The starting design was a nanobody modelled against a winged helix-turn-helix transcriptional regulator from Bacillota, lying across one of the target's helices. Binding is only ever predicted here: the structures and outcomes all came from computation, with no affinity measurements behind them.

The target sequence: MQEKFYKQAMLFKAMADANRLLILEYLMDGERCACKILEQLPISQPTLSHHMKILCDCDLVSARKDGKWMHYSINNATFIQLNELLEGYLQKRDTKDDCAI

The starting nanobody: EVQLQASGGGFVQPGGSLRLSCAASGYLDDDSIIGWFRQAPGKEREFVSAISLNKRGSTYYADSVKGRFTISRDNSKNTVYLQMNSLRAEDTATYYCAPLDFLISINRPDDYDYWGQGTQVTVSS

Residues are numbered sequentially along each chain, not by an antibody scheme. The binder's I33, in CDR1, and its framework residues F37, F47 and Y60 rested on the target helix carrying A77, I80, Q81 and E84. From CDR2, S52, N54 and R56 converged on the target's E84. CDR3 stretched from that helix to the target's Q8 and L11 near the N terminus, and to a loop bearing D59. Each candidate was built from, and compared with, the best design so far, called the template.

The first candidate changed D to T at position 101, S to R at 105 and N to R at 107. The backbone of D101 had hydrogen-bonded to the target's Q81, while S105 and N107 both bonded to its D59. Predicted binding was far weaker, and no reliable pose emerged. Arginine can pair with aspartate, but two such long side chains may not have fitted where short ones had served.

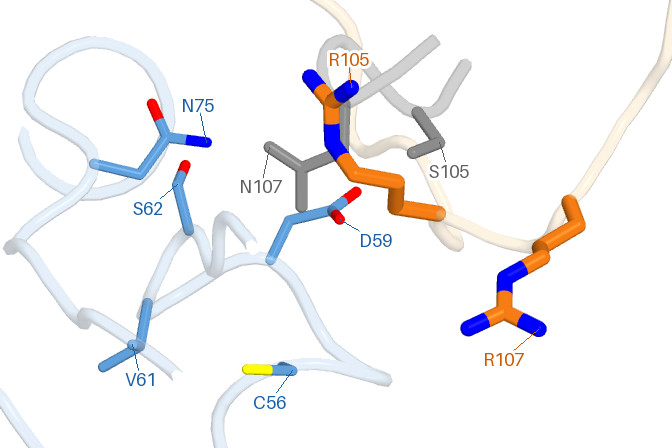
S to R at 105 and N to R at 107 near the target's D59 and S62, overlaid on the earlier pose, with old side chains gray, new ones orange and target residues blue. Only one of the repeated predictions is pictured each time, with dashes for its possible hydrogen bonds; some don't hold up in repeat predictions, and the text doesn't count them.

Next came D to S at position 29, D to F at 101, I to P at 106 and N to G at 107. D29 had no lasting contact, but D101 held the target's Q81, I106 lay against N75 and A77, and N107 bonded to D59 and S62. The candidate was inferior by the score and could not be placed with confidence. Glycine cannot make asparagine's side-chain hydrogen bonds, one possible cost among several.

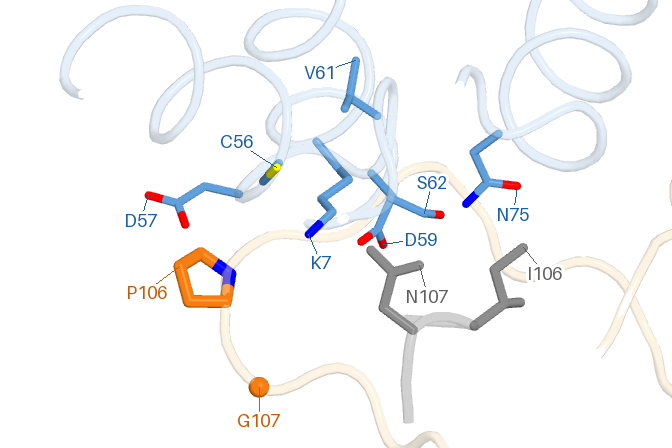
N to G at 107 and I to P at 106, overlaid on the earlier pose near the target's D59, S62 and N75.

A single replacement, L to Y at position 100, altered a residue nestled against the target's A77, I80 and Q81. Predicted binding came out much weaker, with no trustworthy pose. In this template, the surroundings apparently could not accommodate the larger, stiffer ring.

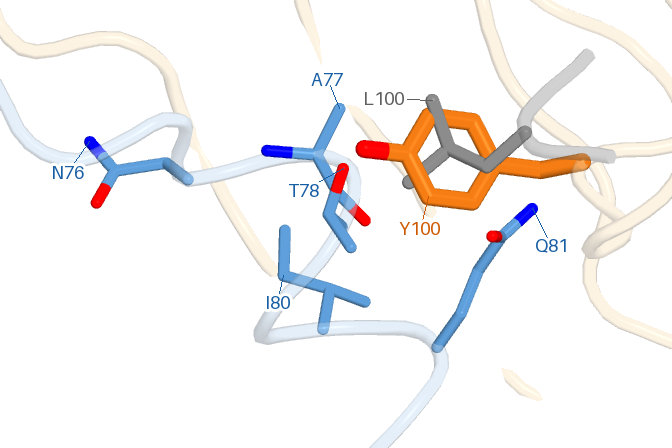
L to Y at 100, with the target's A77, I80 and Q81.

Another candidate combined I to L at position 33, F to A at 102, S to E at 105 and N to H at 107. I33 had touched the target's Q81 and E84, F102 its Q8, L11 and Q81, and the other two its D59. By the score this was far inferior, and the pose was uncertain. Alanine gave up a ring's worth of packing, and glutamate brought negative charge toward D59; either could have hurt.

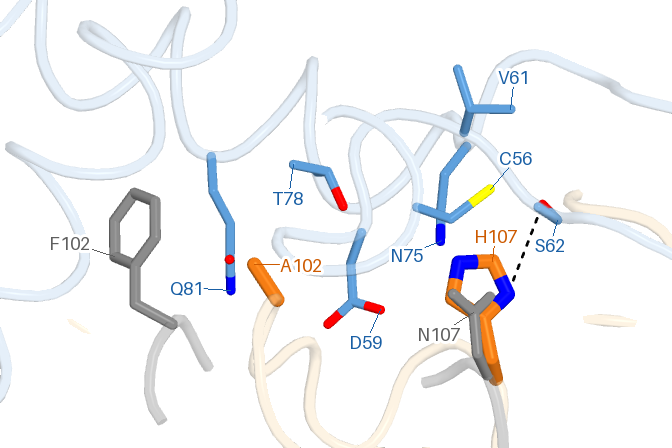
F to A at 102 and N to H at 107, with the target's D59, S62 and Q81.

S to F at position 58 replaced a serine that only grazed the target's E84. Predicted binding weakened. The ring did reach the target's E87, but a greasy side chain is probably a poor partner for a charged group that prefers water.

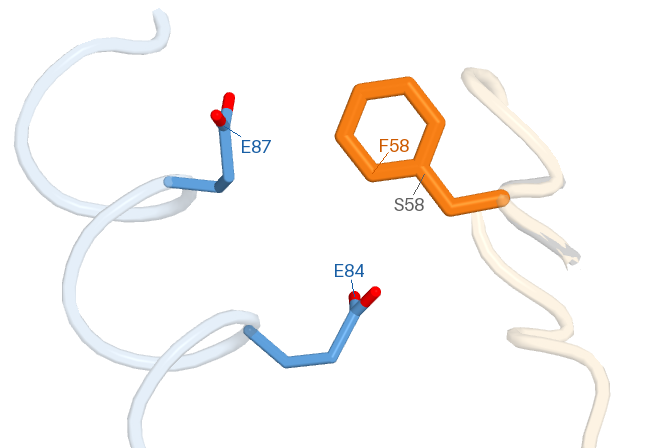
S to F at 58, beside the target's E84 and E87.

F to W at position 102 enlarged the ring that sat against the target's Q8, L11 and Q81. Predicted binding was stronger, and this candidate became the template. Tryptophan kept those contacts, added K4, L82 and L85, and gained a hydrogen bond involving the backbone with K7. Elsewhere, the binder's I33 picked up I80 and its I106 left N75. The broader ring seems to have better filled a partly hydrophobic space between the target's helices.

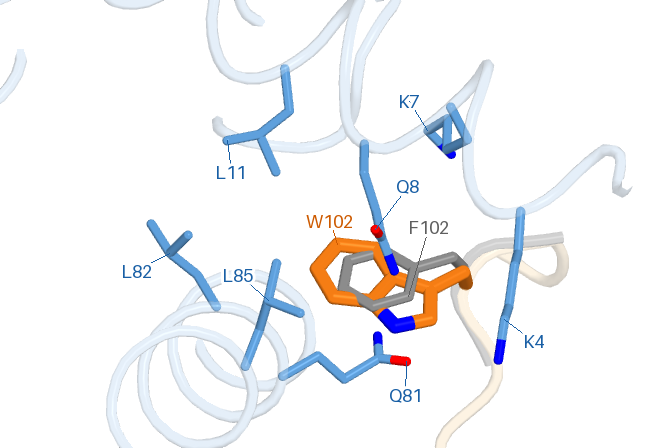
F to W at 102, among the target's K4, K7, Q8, L11, Q81, L82 and L85.

The next set was D to T at position 101, W to F at 102, L to D at 103 and Y to E at 112. D101 had bonded to the target's Q81, W102 had bridged the helices, L103 had touched E3, and Y112 had no regular partner. The result was much inferior by the score. T101 kept the backbone bond, but F102 retreated to Q8, L11 and Q81, and D103 merely brushed K7. Lost packing is the likeliest explanation.

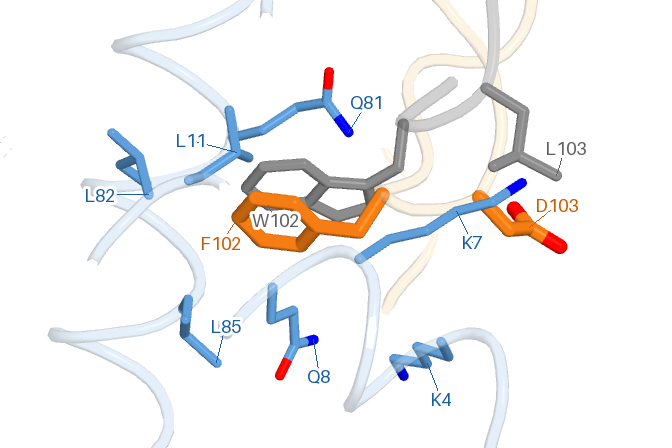
W to F at 102 and L to D at 103, with the target's K7, Q8, L11 and Q81.

S to P at position 52 removed a hydroxyl that bonded to the target's E84. Predicted binding was essentially unchanged, and the template stayed. Proline rested against E84 instead, and the binder's N107 regained a bond to the target's S62. With other binder residues also holding E84, the serine's bond was apparently dispensable.

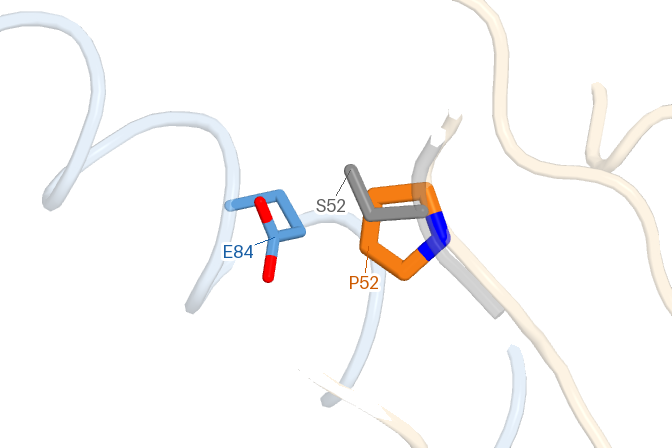
S to P at 52, next to the target's E84.

Then came I to G at position 33, W to I at 102, L to F at 103 and I to V at 106. I33 had covered the target's I80, Q81 and E84, W102 had reached L11 and L85, and L103 had met E3, while I106 now lacked a steady partner. Predicted binding was far weaker, leaving no dependable pose. Shrinking both 33 and 102 plausibly removed too much packing surface.

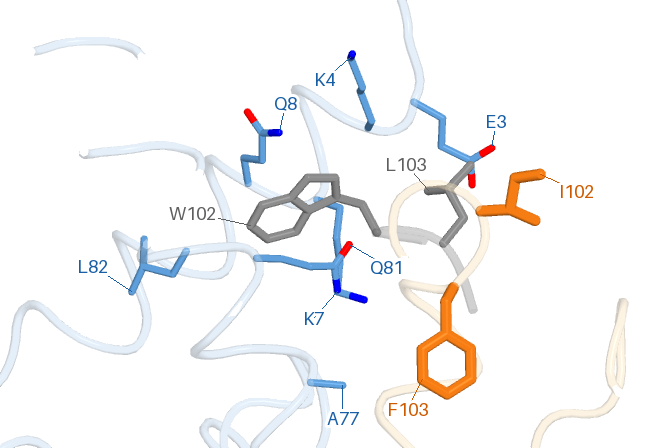
W to I at 102 and L to F at 103, overlaid on the earlier pose near the target's E3, K4, Q8 and Q81.

R to Y at position 56 arrived with D to G at 101 and S to D at 105. R56 had formed a salt bridge with the target's E84 and leaned on E87, D101 had bonded to Q81, and S105 had skimmed D59. The score rated this far inferior, and the binder found no clear placement. Losing a positive charge beside two glutamates and adding a negative one near D59 both look unfavorable.

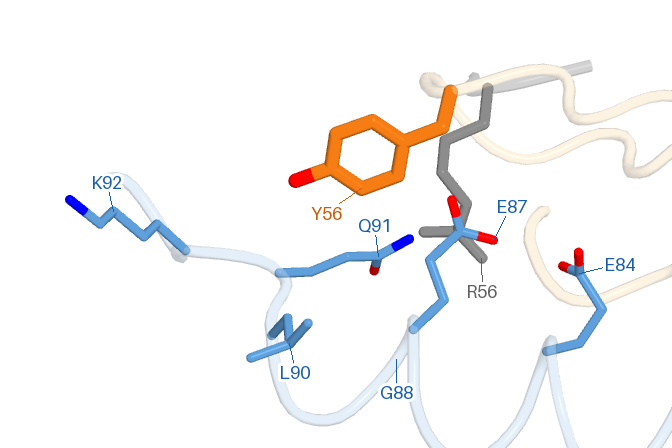
R to Y at 56, with the target's E84, E87 and Q91.

A further candidate carried N to S at position 54, K to R at 55, D to Q at 101 and W to L at 102. N54 had bonded to the target's E84, K55 had no stable contact, D101 had held Q81, and W102 had packed between the helices. Much weaker predicted binding followed, without a credible pose. Leucine may be too small to stand in for tryptophan, though it was not tested alone.

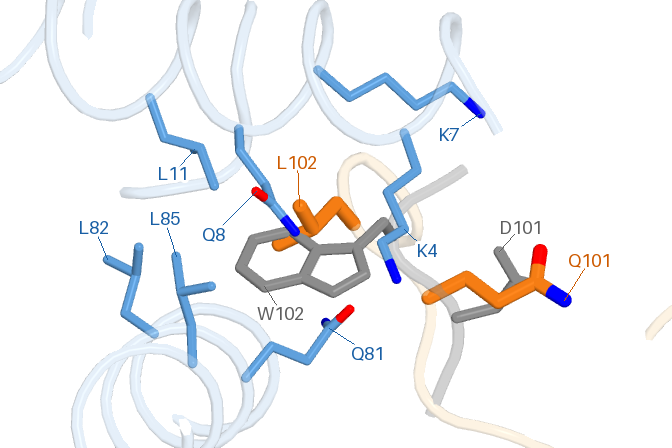
W to L at 102 and D to Q at 101, with the target's Q8, L11, Q81 and L85.

A to K at position 50, R to K at 56 and N to D at 107 were tried together. A50 had lightly touched the target's I80, R56 had paired with E84, and N107 had grazed S62. This proved far inferior by the score, and its pose was unresolved. Lysine keeps arginine's charge but offers fewer ways to hydrogen-bond, and a second lysine near hydrophobic I80 may have been awkward.

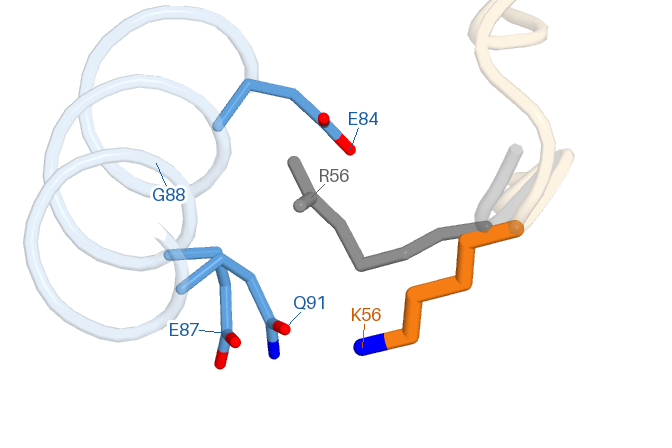
R to K at 56, overlaid on the earlier pose near the target's E84, E87 and Q91.

The following candidate had I to L at position 33, N to S at 54, W to F at 102 and I to P at 106. I33 had lain on the target's I80, Q81 and E84, N54 had bonded to E84, W102 had spanned K4 to L85, and I106 had been free. Predicted binding was a great deal weaker. L33 kept its partners and P106 brushed A77, but S54 lost the hydrogen bond and F102 lost K4, L82 and L85. The binder's F47, L100 and D101 also shed contacts, suggesting a general loosening.

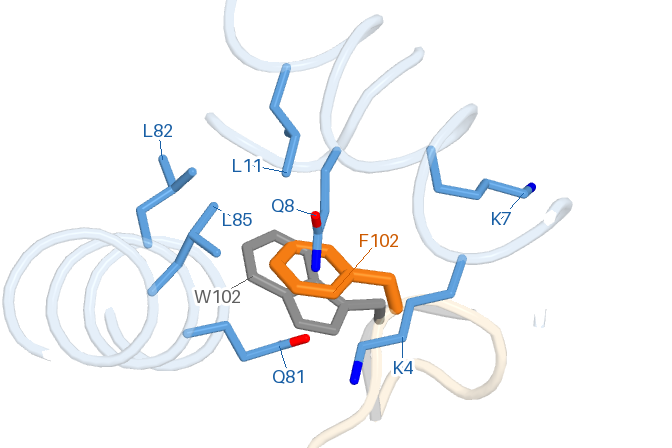
W to F at 102, with the target's K4, L11, L82 and L85.

I to N at position 33 was joined by R to H at 56 and I to T at 106. I33 had packed against the target's I80, Q81 and E84, R56 had supplied the salt bridge to E84, and I106 had no firm contact. The candidate was markedly inferior by the score, with no convincing pose. Asparagine is a polar substitute for a packing residue, and the shorter, mostly neutral histidine probably could not replace the salt bridge.

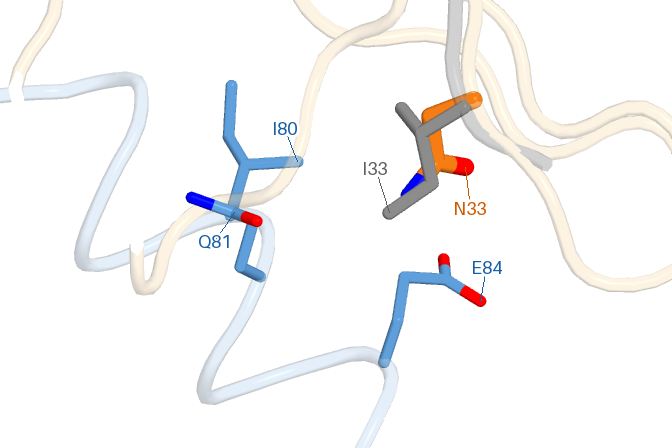
I to N at 33, overlaid on the earlier pose beside the target's I80, Q81 and E84.

Next were S to R at position 58, W to S at 102 and N to Q at 107. S58 and N107 had only skirted the target's E84 and S62, respectively, whereas W102 had packed widely. Predicted binding was weaker. The pose shifted, and R58 formed a salt bridge with the target's E87, but neither S102 nor Q107 held a contact. The new charge pair presumably could not make up for the missing ring.

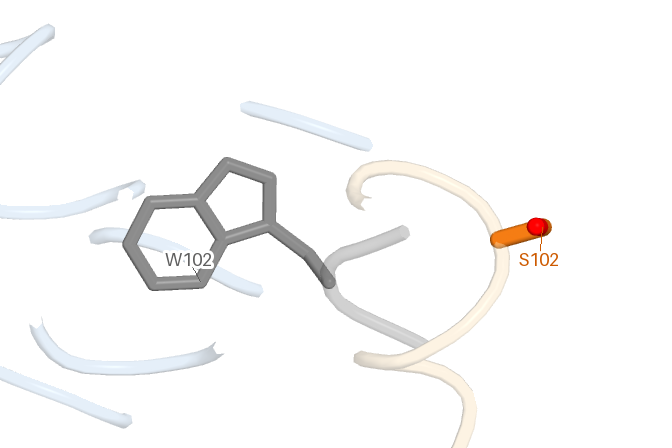
W to S at 102, with the old binder overlaid on the new pose and no target residue near enough to draw.

Another combination was S to P at position 52, S to R at 58, L to Y at 100 and I to P at 106. S52 had bonded to the target's E84, S58 had grazed it, L100 had sat on A77, I80 and Q81, and I106 had no consistent partner. Superior by the score, this candidate became the template.

P52 rested on E84, R58 made a salt bridge with E87, and P106 met A77. Y100 packed against A77 and Q81 and hydrogen-bonded to the backbone of A77. The binder's D31 also paired with the target's K4, although W102 lost its backbone bonds and I33 left E84. No single replacement can take the credit. Tyrosine at 100 had fared badly alone in the starting design, so its fit probably depended on the other changes, perhaps including W102.

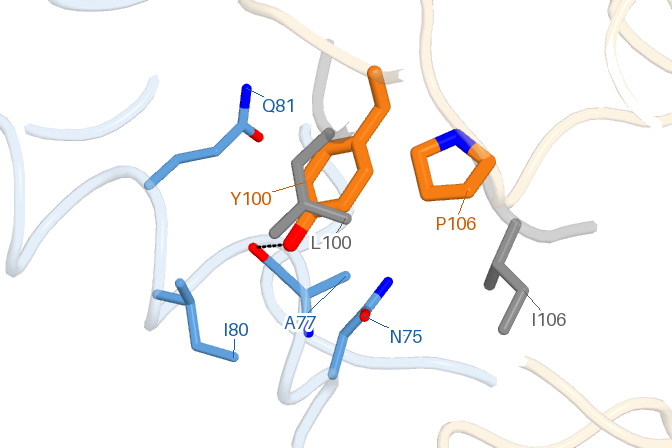
L to Y at 100 and I to P at 106, with the target's N75, A77, I80 and Q81.

From there came Y to L at position 100, W to F at 102 and R to N at 108. Y100 had bonded to the target's A77, W102 had reached as far as L85, and R108 had lightly touched D57 and D59. Predicted binding turned weaker. L100 reached I80 but could not make the hydrogen bond, F102 regained backbone bonds but missed L85, and N108 had no steady contact. The binder's D31 and S105 also lost their links to K4 and D59. The two larger rings may have helped seat the wider interface.

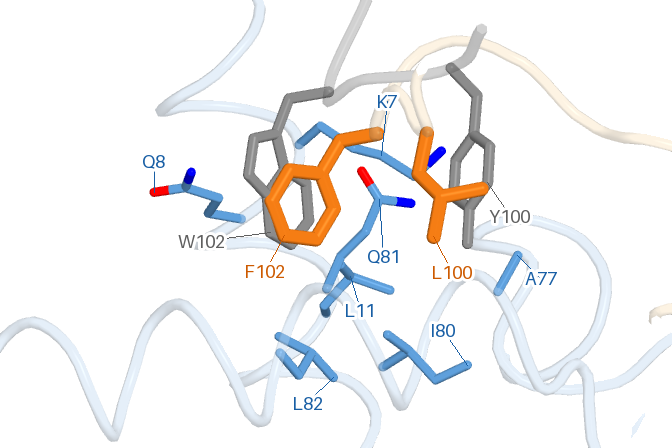
W to F at 102 and Y to L at 100, with the target's L11, A77, I80 and Q81.

N to V at position 54, R to T at 58 and N to D at 107 altered residues that had bonded to the target's E84, E87 and N75, respectively. By the score the candidate was far inferior, and no pose could be trusted. Valine cannot donate a side-chain hydrogen bond and threonine cannot form a salt bridge, so the hold on both glutamates likely suffered.

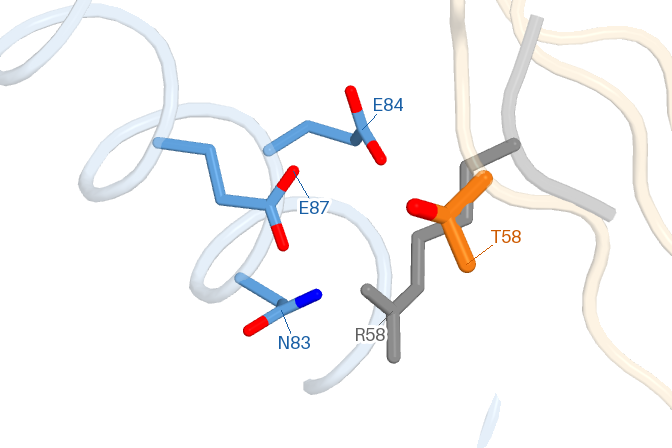
R to T at 58, overlaid on the earlier pose near the target's N83, E84 and E87.

L to M at position 53, K to R at 55 and Y to E at 112 involved residues with no steady target contact, apart from K55 just brushing D94. Predicted binding was stronger, and these replacements were kept. None of the new side chains had a steady partner, so the contacts do not explain the gain.

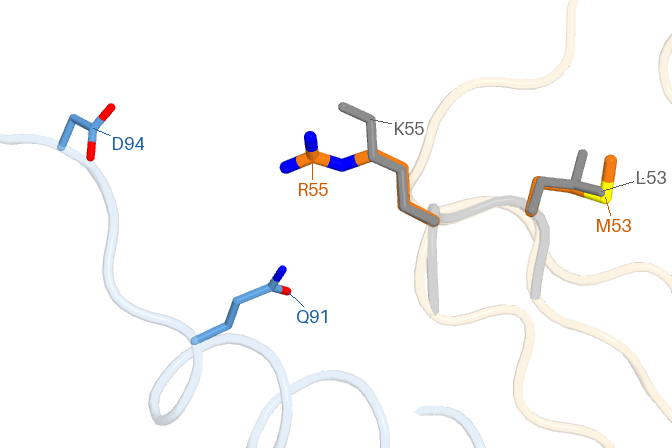
K to R at 55 and L to M at 53, with the target's Q91 and D94.

That candidate was the best overall, far superior to the start by the score and with a confidently predicted interface. It carried P52, M53, R55, R58, Y100, W102, P106 and E112.

Its sequence: EVQLQASGGGFVQPGGSLRLSCAASGYLDDDSIIGWFRQAPGKEREFVSAIPMNRRGRTYYADSVKGRFTISRDNSKNTVYLQMNSLRAEDTATYYCAPYDWLISPNRPDDEDYWGQGTQVTVSS

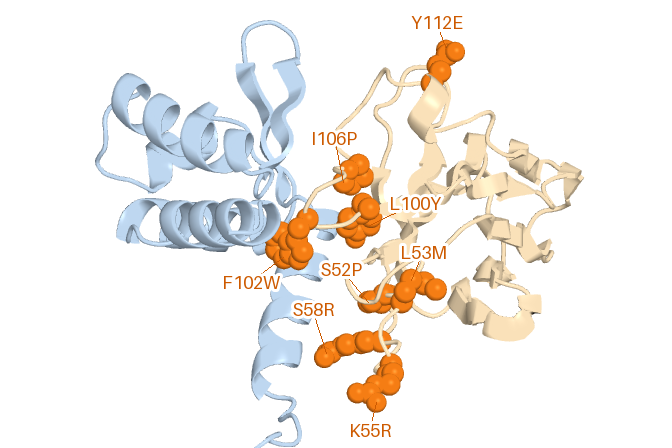
The whole final complex, with the target pale blue, the binder pale orange and the side chains that differ from the start as orange spheres.

For this target, the predictions favor a large aromatic residue at binder position 102, with tryptophan the best of those tried, reaching the target's K4, Q8, L11, Q81 and L85. They also favor hydrogen-bond donors and positive charge facing the target's E84 and E87, supplied by the binder's N54, R56, R58 and Y60. Between these patches, the binder's I33, F47 and residue 100 cover the helix around A77, I80 and Q81, with tyrosine at 100 suitable only in the right context. At the edge, the small polar S105 and N107 suit the target's D59.

The predictions discourage a smaller side chain at 102, phenylalanine at 58, the loss of arginine at 56 and acidic residues near the target's D59. The last two warnings rest on candidates with several replacements at once, so they are the less certain.